Designing an antibody Fv against a Rheinheimera cupredoxin-like protein

The target is an EfeO-type cupredoxin-like domain-containing protein from Rheinheimera, possibly just one domain of it.

Target sequence: MSLALPVLAEPALFELQIKDHLFHPSVLYVPAGEKIKLQVLNQDPSPEEFESFSLNREKVILGNGKATLFIGPLQPGRYHFFGEYNPDSAQGVLIALPEAQWQQRRADNAN

Its site spans strands and loops, mixing acidic residues (Glu49, Glu51, Glu58, Glu84, Asp88) with ring-bearing ones (Pro47, Phe53, His80, Phe82, Tyr85, Pro87). The binder is an antibody Fv, whose residues are marked heavy or light and numbered sequentially along each chain.

Starting design: VH: QVQLVQSGAEVKKPGASVKVSCKAFGYTFNKFSIHWVRQAPGQGLEWVGWITPSLGIANYAQKFQGRVTMTRDTSISTAYMELSRLRSDDTAVYYCARKEYGRRSLDIWGQGTMVTVSS VL: DIQMTQSPSSVSASVGDRVTIACRASESIDGGVNWYQQRPGKAPQLLIYAASNLQSGVPSRFSGSGSGTDFTLTINSLQPEDFATYYCQQAYGSRFTFGGGTKLEIK

Every structure and outcome here reflects a computed view of the interface, with nothing measured in a lab. Each step is compared with the working design, the best so far.

Q: Heavy Ile57 rests against target Tyr85. If the heavy Ile57Thr variant were made, would it be expected to lose grip on the target?

A: Yes, its predicted grip loosens greatly, and the change is dropped. No reliable bound arrangement emerges. The smaller, more polar threonine probably covers the tyrosine ring poorly.

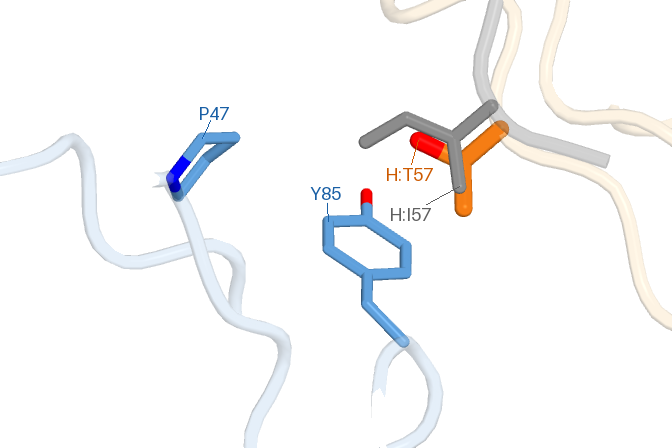
Heavy Ile57Thr beside target Pro47 and Tyr85, with the old side chain gray, the new one orange and target residues blue. The close-ups each come from a single predicted structure, whose polar contacts are dashed; a bond that most other predictions lack is treated as absent in the text.

Q: Heavy Arg103 only grazes target Glu58. What verdict would you give heavy Arg103Leu for binding?

A: Unfavourable; predicted binding falls sharply, so arginine stays. The variant cannot be placed with confidence. So faint a contact explains little, though positive charge may help near an acidic site.

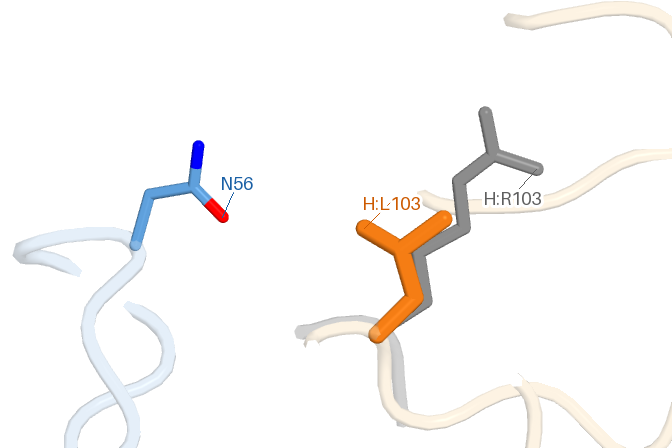
Heavy Arg103Leu with target Asn56.

Q: Light Gly32 brushes target Phe53. Assume light Gly32Met were introduced. Is binding predicted to drop?

A: Yes, it is predicted to drop steeply, and glycine remains. No dependable complex appears. Methionine may be too long to fit easily in this version of the interface.

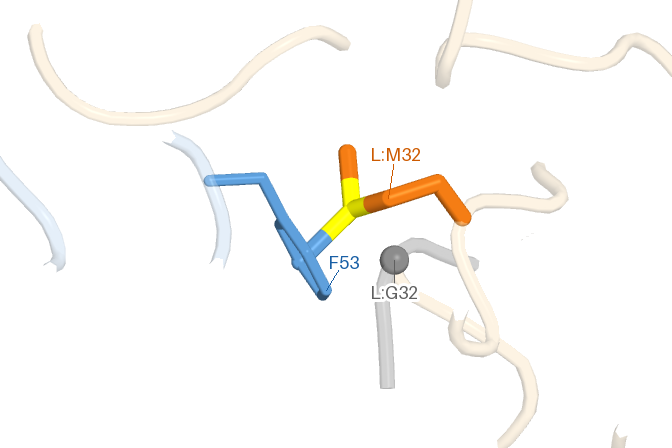
Light Gly32Met with target Phe53.

Q: Light Arg95 forms a salt bridge with target Asp88. Weaker or stronger: the binder with light Arg95Thr?

A: Much weaker, as predicted, so the change is discarded. The binding geometry becomes uncertain. Threonine is short and uncharged, making loss of the salt bridge the likely cause.

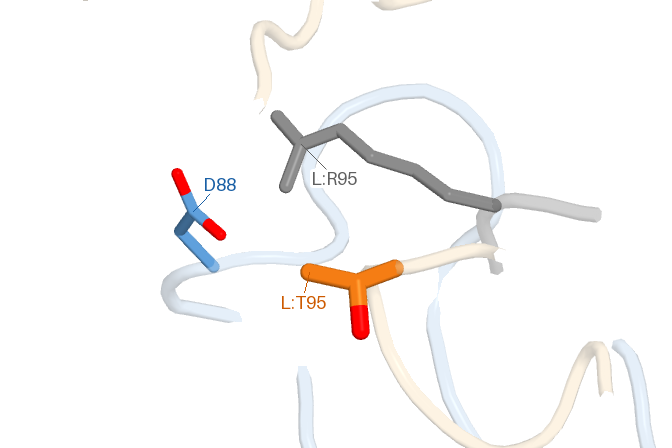
Light Arg95Thr with target Asp88.

Q: Heavy Asn59 skims target Glu84 and Tyr85, heavy Gly102 skims target Asn56 and Glu58, and light Arg95 pairs with target Asp88. Will heavy Asn59Ile + heavy Gly102Lys + light Arg95Ser let the binder engage more strongly?

A: No, far less strongly in the prediction, and the starting design stands. The Fv finds no convincing position. Removing light Arg95 again is a plausible cause, but the three effects cannot be separated.

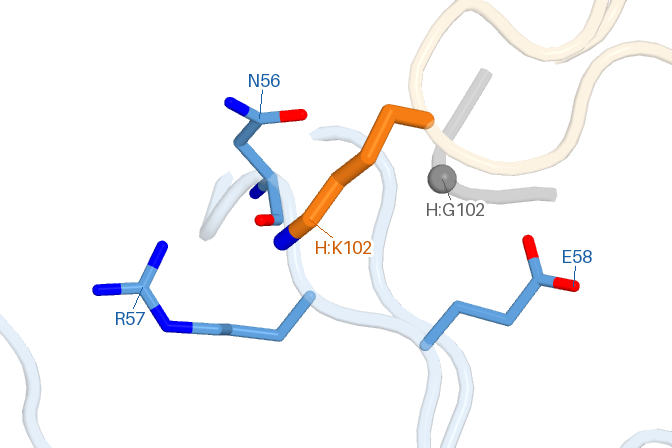
Heavy Gly102Lys with target Asn56, Arg57 and Glu58.

Q: Heavy Gly102 makes only faint contact with target Asn56 and Glu58. Is heavy Gly102Leu an upgrade?

A: Yes, a predicted upgrade, and it becomes the working design. The leucine lies against target Arg57 and Glu58, although light Asp30 loses its hydrogen bond to target Ser54. Charged side chains have nonpolar stems, and covering these probably outweighs that loss.

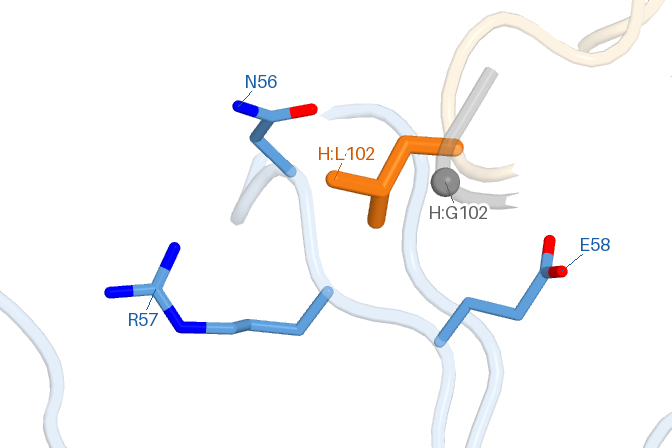
Heavy Gly102Leu with target Asn56, Arg57 and Glu58.

Q: Heavy Ser33 has no lasting target contact. Heavy Tyr101 leans on target Glu58 and hydrogen-bonds to its backbone, while light Tyr92 meets target Phe53 and His80. If heavy Ser33Tyr + heavy Tyr101Lys + light Tyr92Phe were made, would the binder lose grip?

A: No, its modelled grip tightens, and all three changes carry forward. Heavy Tyr33 hydrogen-bonds to target Glu49 and presses on Glu84. Heavy Lys101 still touches target Glu58, without the backbone bond, and light Phe92 keeps both ring contacts.

Elsewhere, light Ser94 gains hydrogen bonds to the side chain and backbone of target Glu84, while heavy Lys99 loses its salt bridge to target Glu58. The longer reach of heavy Tyr33 and the added positive charge may both help, but no single change can take the credit.

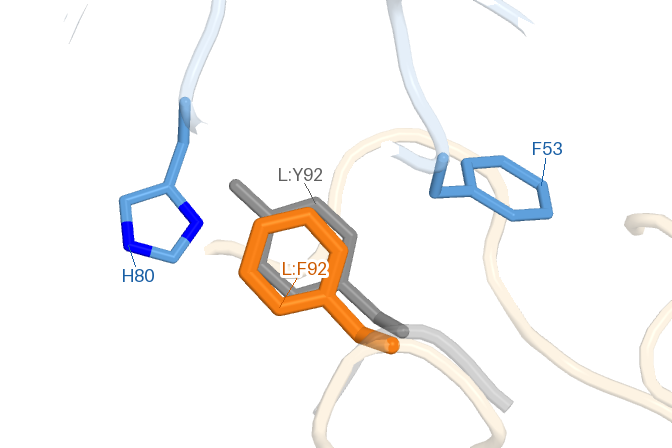
Light Tyr92Phe with target Phe53 and His80.

Q: Heavy Ser105 does not consistently touch the target. What verdict would you give heavy Ser105Pro?

A: Unfavourable; computed binding goes down, and serine is kept. Proline makes no lasting contact either, and the Fv sits differently on the target. Its rigid ring may reshape the third heavy-chain loop, which holds several contact residues.

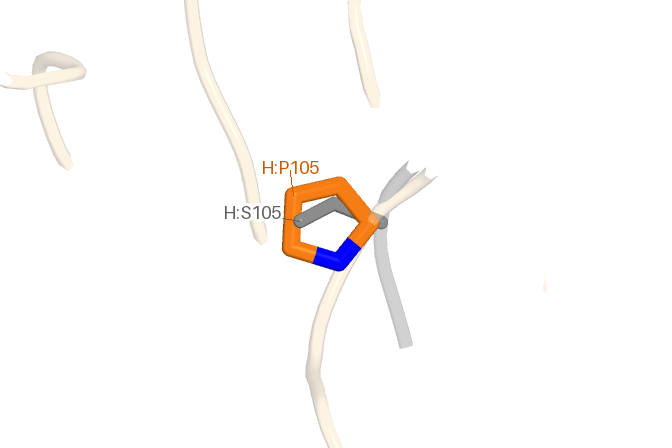
Heavy Ser105Pro, with no target residue close enough to draw.

Q: In the current working design, heavy Arg103 has no regular partner on the target. Assume heavy Arg103Leu were introduced here. Is binding predicted to drop?

A: Yes, it is again predicted to drop a long way, so arginine stays. Leucine finds no partner either, and light Phe92 loses contact with target Phe53. These contacts do not explain the size of the drop; the arginine may contribute long-range attraction or support the loop's shape.

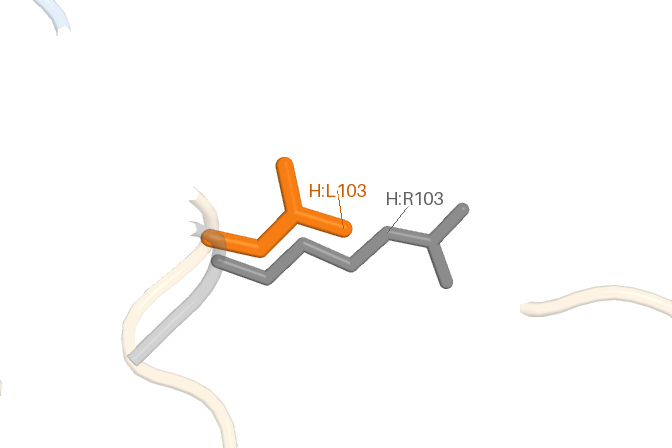
Heavy Arg103Leu, with no target residue close enough to draw.

Q: Light Gly32 still just brushes target Phe53. Weaker or stronger: the current binder with light Gly32Met?

A: Neither; predicted binding is about level, and the working design is unchanged. Methionine settles against target Phe53 while light Phe92 loses that contact, perhaps an even trade. The same change is very costly in the starting design, so its effect appears to depend on the surrounding residues.

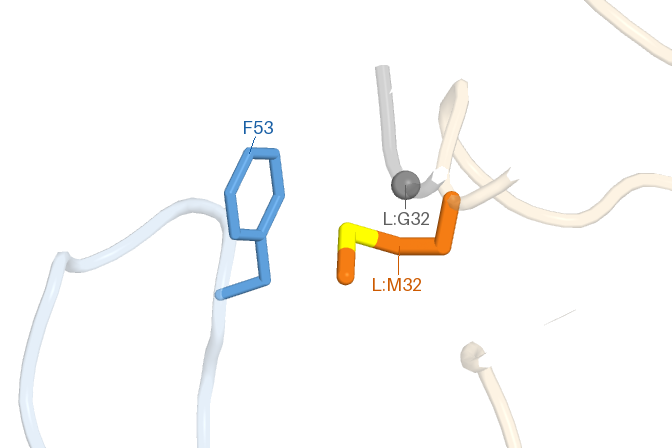
Light Gly32Met with target Phe53.

Q: Light Ser94 hydrogen-bonds to the backbone and side chain of target Glu84 and lies against Pro87. Will light Ser94Arg let the binder engage more strongly?

A: No, it is predicted to engage far less strongly, and serine stays. Arginine reaches target Phe82, Pro87 and Gln91, hydrogen-bonding to the last, but the Glu84 bonds vanish. A small, well-placed hydroxyl seems worth more here than extra positive charge.

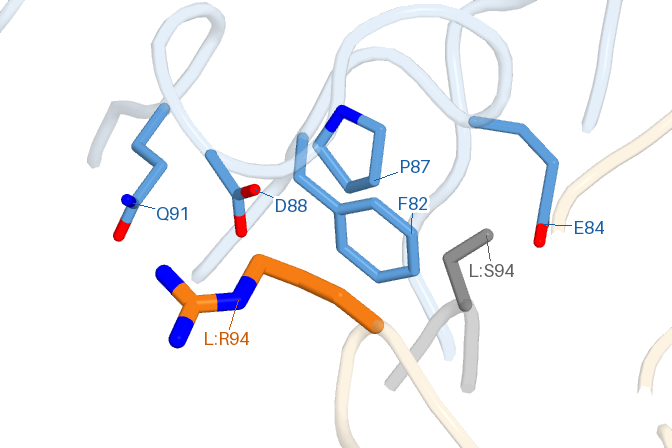
Light Ser94Arg with target Phe82, Glu84, Pro87, Asp88 and Gln91.

Q: Light Gly32 grazes target Phe53, light Phe92 meets target Phe53 and His80, and light Ser94 holds target Glu84 and touches Pro87. Is light Gly32Ile + light Phe92Gly + light Ser94Gln an upgrade?

A: No, a large predicted downgrade, and the set is dropped. There is no trustworthy complex to inspect. Losing an aromatic ring, losing the serine hydroxyl and adding a branched side chain could each contribute.

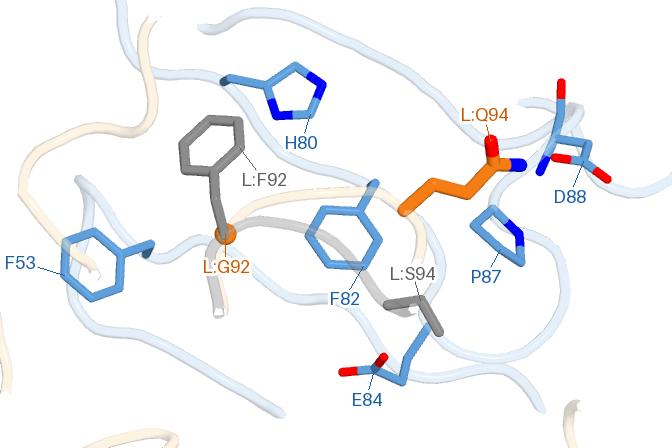
Light Ser94Gln + light Phe92Gly with target Phe53, His80, Phe82, Glu84, Pro87 and Asp88.

Q: Heavy Ile57 rests on target Tyr85, heavy Asn59 skims target Glu84 and Pro87, and light Ala50 sits against target Phe53. If heavy Ile57Leu + heavy Asn59Pro + light Ala50Phe were made, would the binder lose grip?

A: Yes, its expected grip loosens severely, and none is kept. Where it would sit is unclear. Proline may distort the backbone, phenylalanine may crowd target Phe53, or leucine may fit target Tyr85 less well.

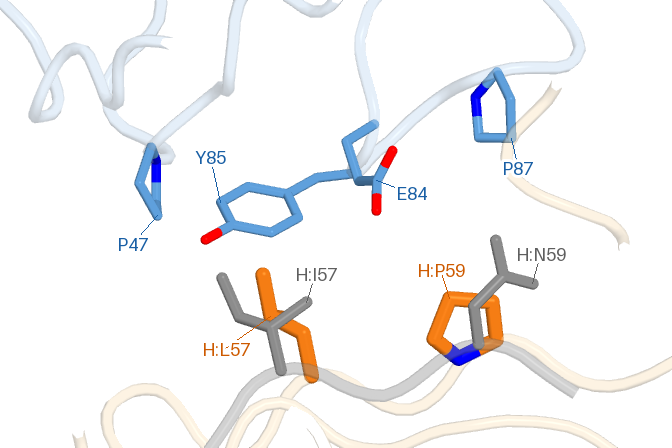
Heavy Ile57Leu + heavy Asn59Pro with target Pro47, Glu84, Tyr85 and Pro87.

Q: Heavy Tyr33 contacts target Glu49 and Glu84, heavy Arg104 forms salt bridges with target Glu51 and Glu84, and light Phe92 meets target Phe53 and His80. What verdict would you give heavy Tyr33Gly + heavy Arg104Lys + light Phe92Tyr?

A: Unfavourable; predicted binding falls sharply, and the working design stands. The Fv shifts position, with heavy Gly33 making no lasting contact. Heavy Lys104 lies on target Glu58 and hydrogen-bonds to its backbone, while light Tyr92 touches target Arg57 and bonds backbone to backbone with Glu58. Lysine may not span two acids as arginine does, but the accompanying changes prevent assigning blame.

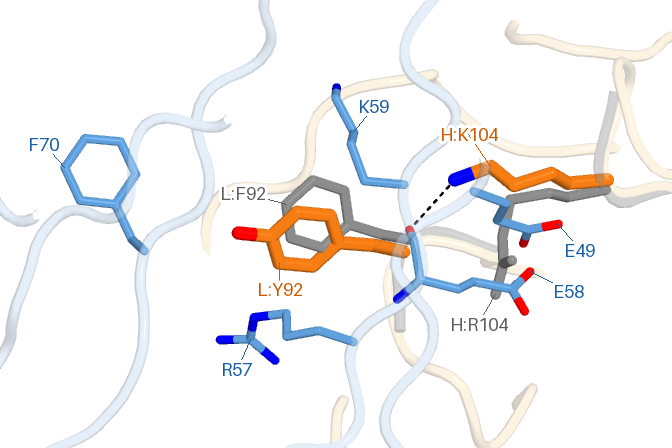
Heavy Arg104Lys + light Phe92Tyr with target Glu49, Arg57, Glu58, Lys59 and Phe70.

Q: Light Gly32 remains in slight contact with target Phe53. Assume light Gly32Ala were introduced. Is binding predicted to drop?

A: No, it is predicted to rise, and alanine joins the working design. Its methyl group meets target Phe53, and light Phe92 gives up that contact. Methionine makes the same exchange without benefit, so alanine probably fills the space with less crowding or less loss of side-chain freedom.

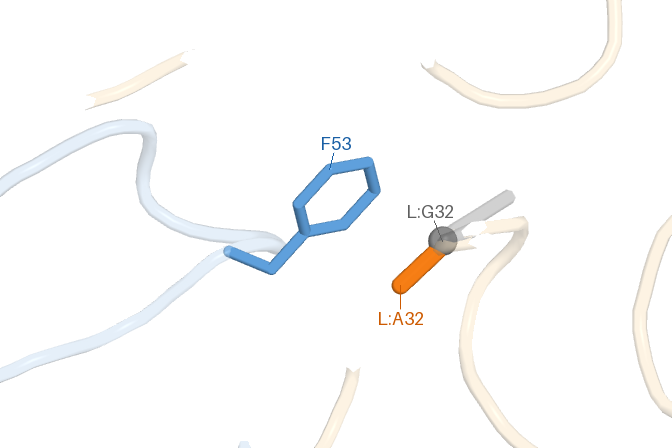
Light Gly32Ala with target Phe53.

The best design overall carries heavy Ser33Tyr + heavy Tyr101Lys + heavy Gly102Leu + light Gly32Ala + light Tyr92Phe. It is predicted to bind far better than the start, with a confidently modelled interface.

Final design: VH: QVQLVQSGAEVKKPGASVKVSCKAFGYTFNKFYIHWVRQAPGQGLEWVGWITPSLGIANYAQKFQGRVTMTRDTSISTAYMELSRLRSDDTAVYYCARKEKLRRSLDIWGQGTMVTVSS VL: DIQMTQSPSSVSASVGDRVTIACRASESIDGAVNWYQQRPGKAPQLLIYAASNLQSGVPSRFSGSGSGTDFTLTINSLQPEDFATYYCQQAFGSRFTFGGGTKLEIK

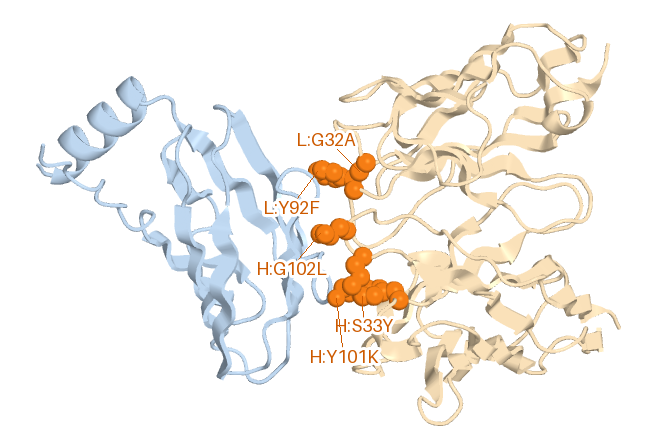
The whole final complex, with the target pale blue, the binder pale orange and side chains that differ from the start as orange spheres.

For this target, the predictions favour a binder that meets the acids with well-placed partners. Heavy Arg104 pairs with target Glu51 and Glu84, heavy Lys99 now with target Glu84, and light Arg95 with target Asp88. Heavy Tyr33 and light Ser94 supply hydrogen bonds to target Glu49 and Glu84, respectively. Heavy Arg103 is preferred over leucine despite making little contact.

They also favour nonpolar cover of suitable size. Heavy Trp50, Leu55 and Ile57 surround target Tyr85, heavy Leu102 covers target Arg57 and Glu58, and light Phe92 meets target His80. Beside target Phe53, the small light Ala32 and Ala50 suffice.

The predictions argue against removing light Arg95 or heavy Arg103, and against threonine at heavy 57, proline at heavy 105, or long side chains at light 32 and light 94.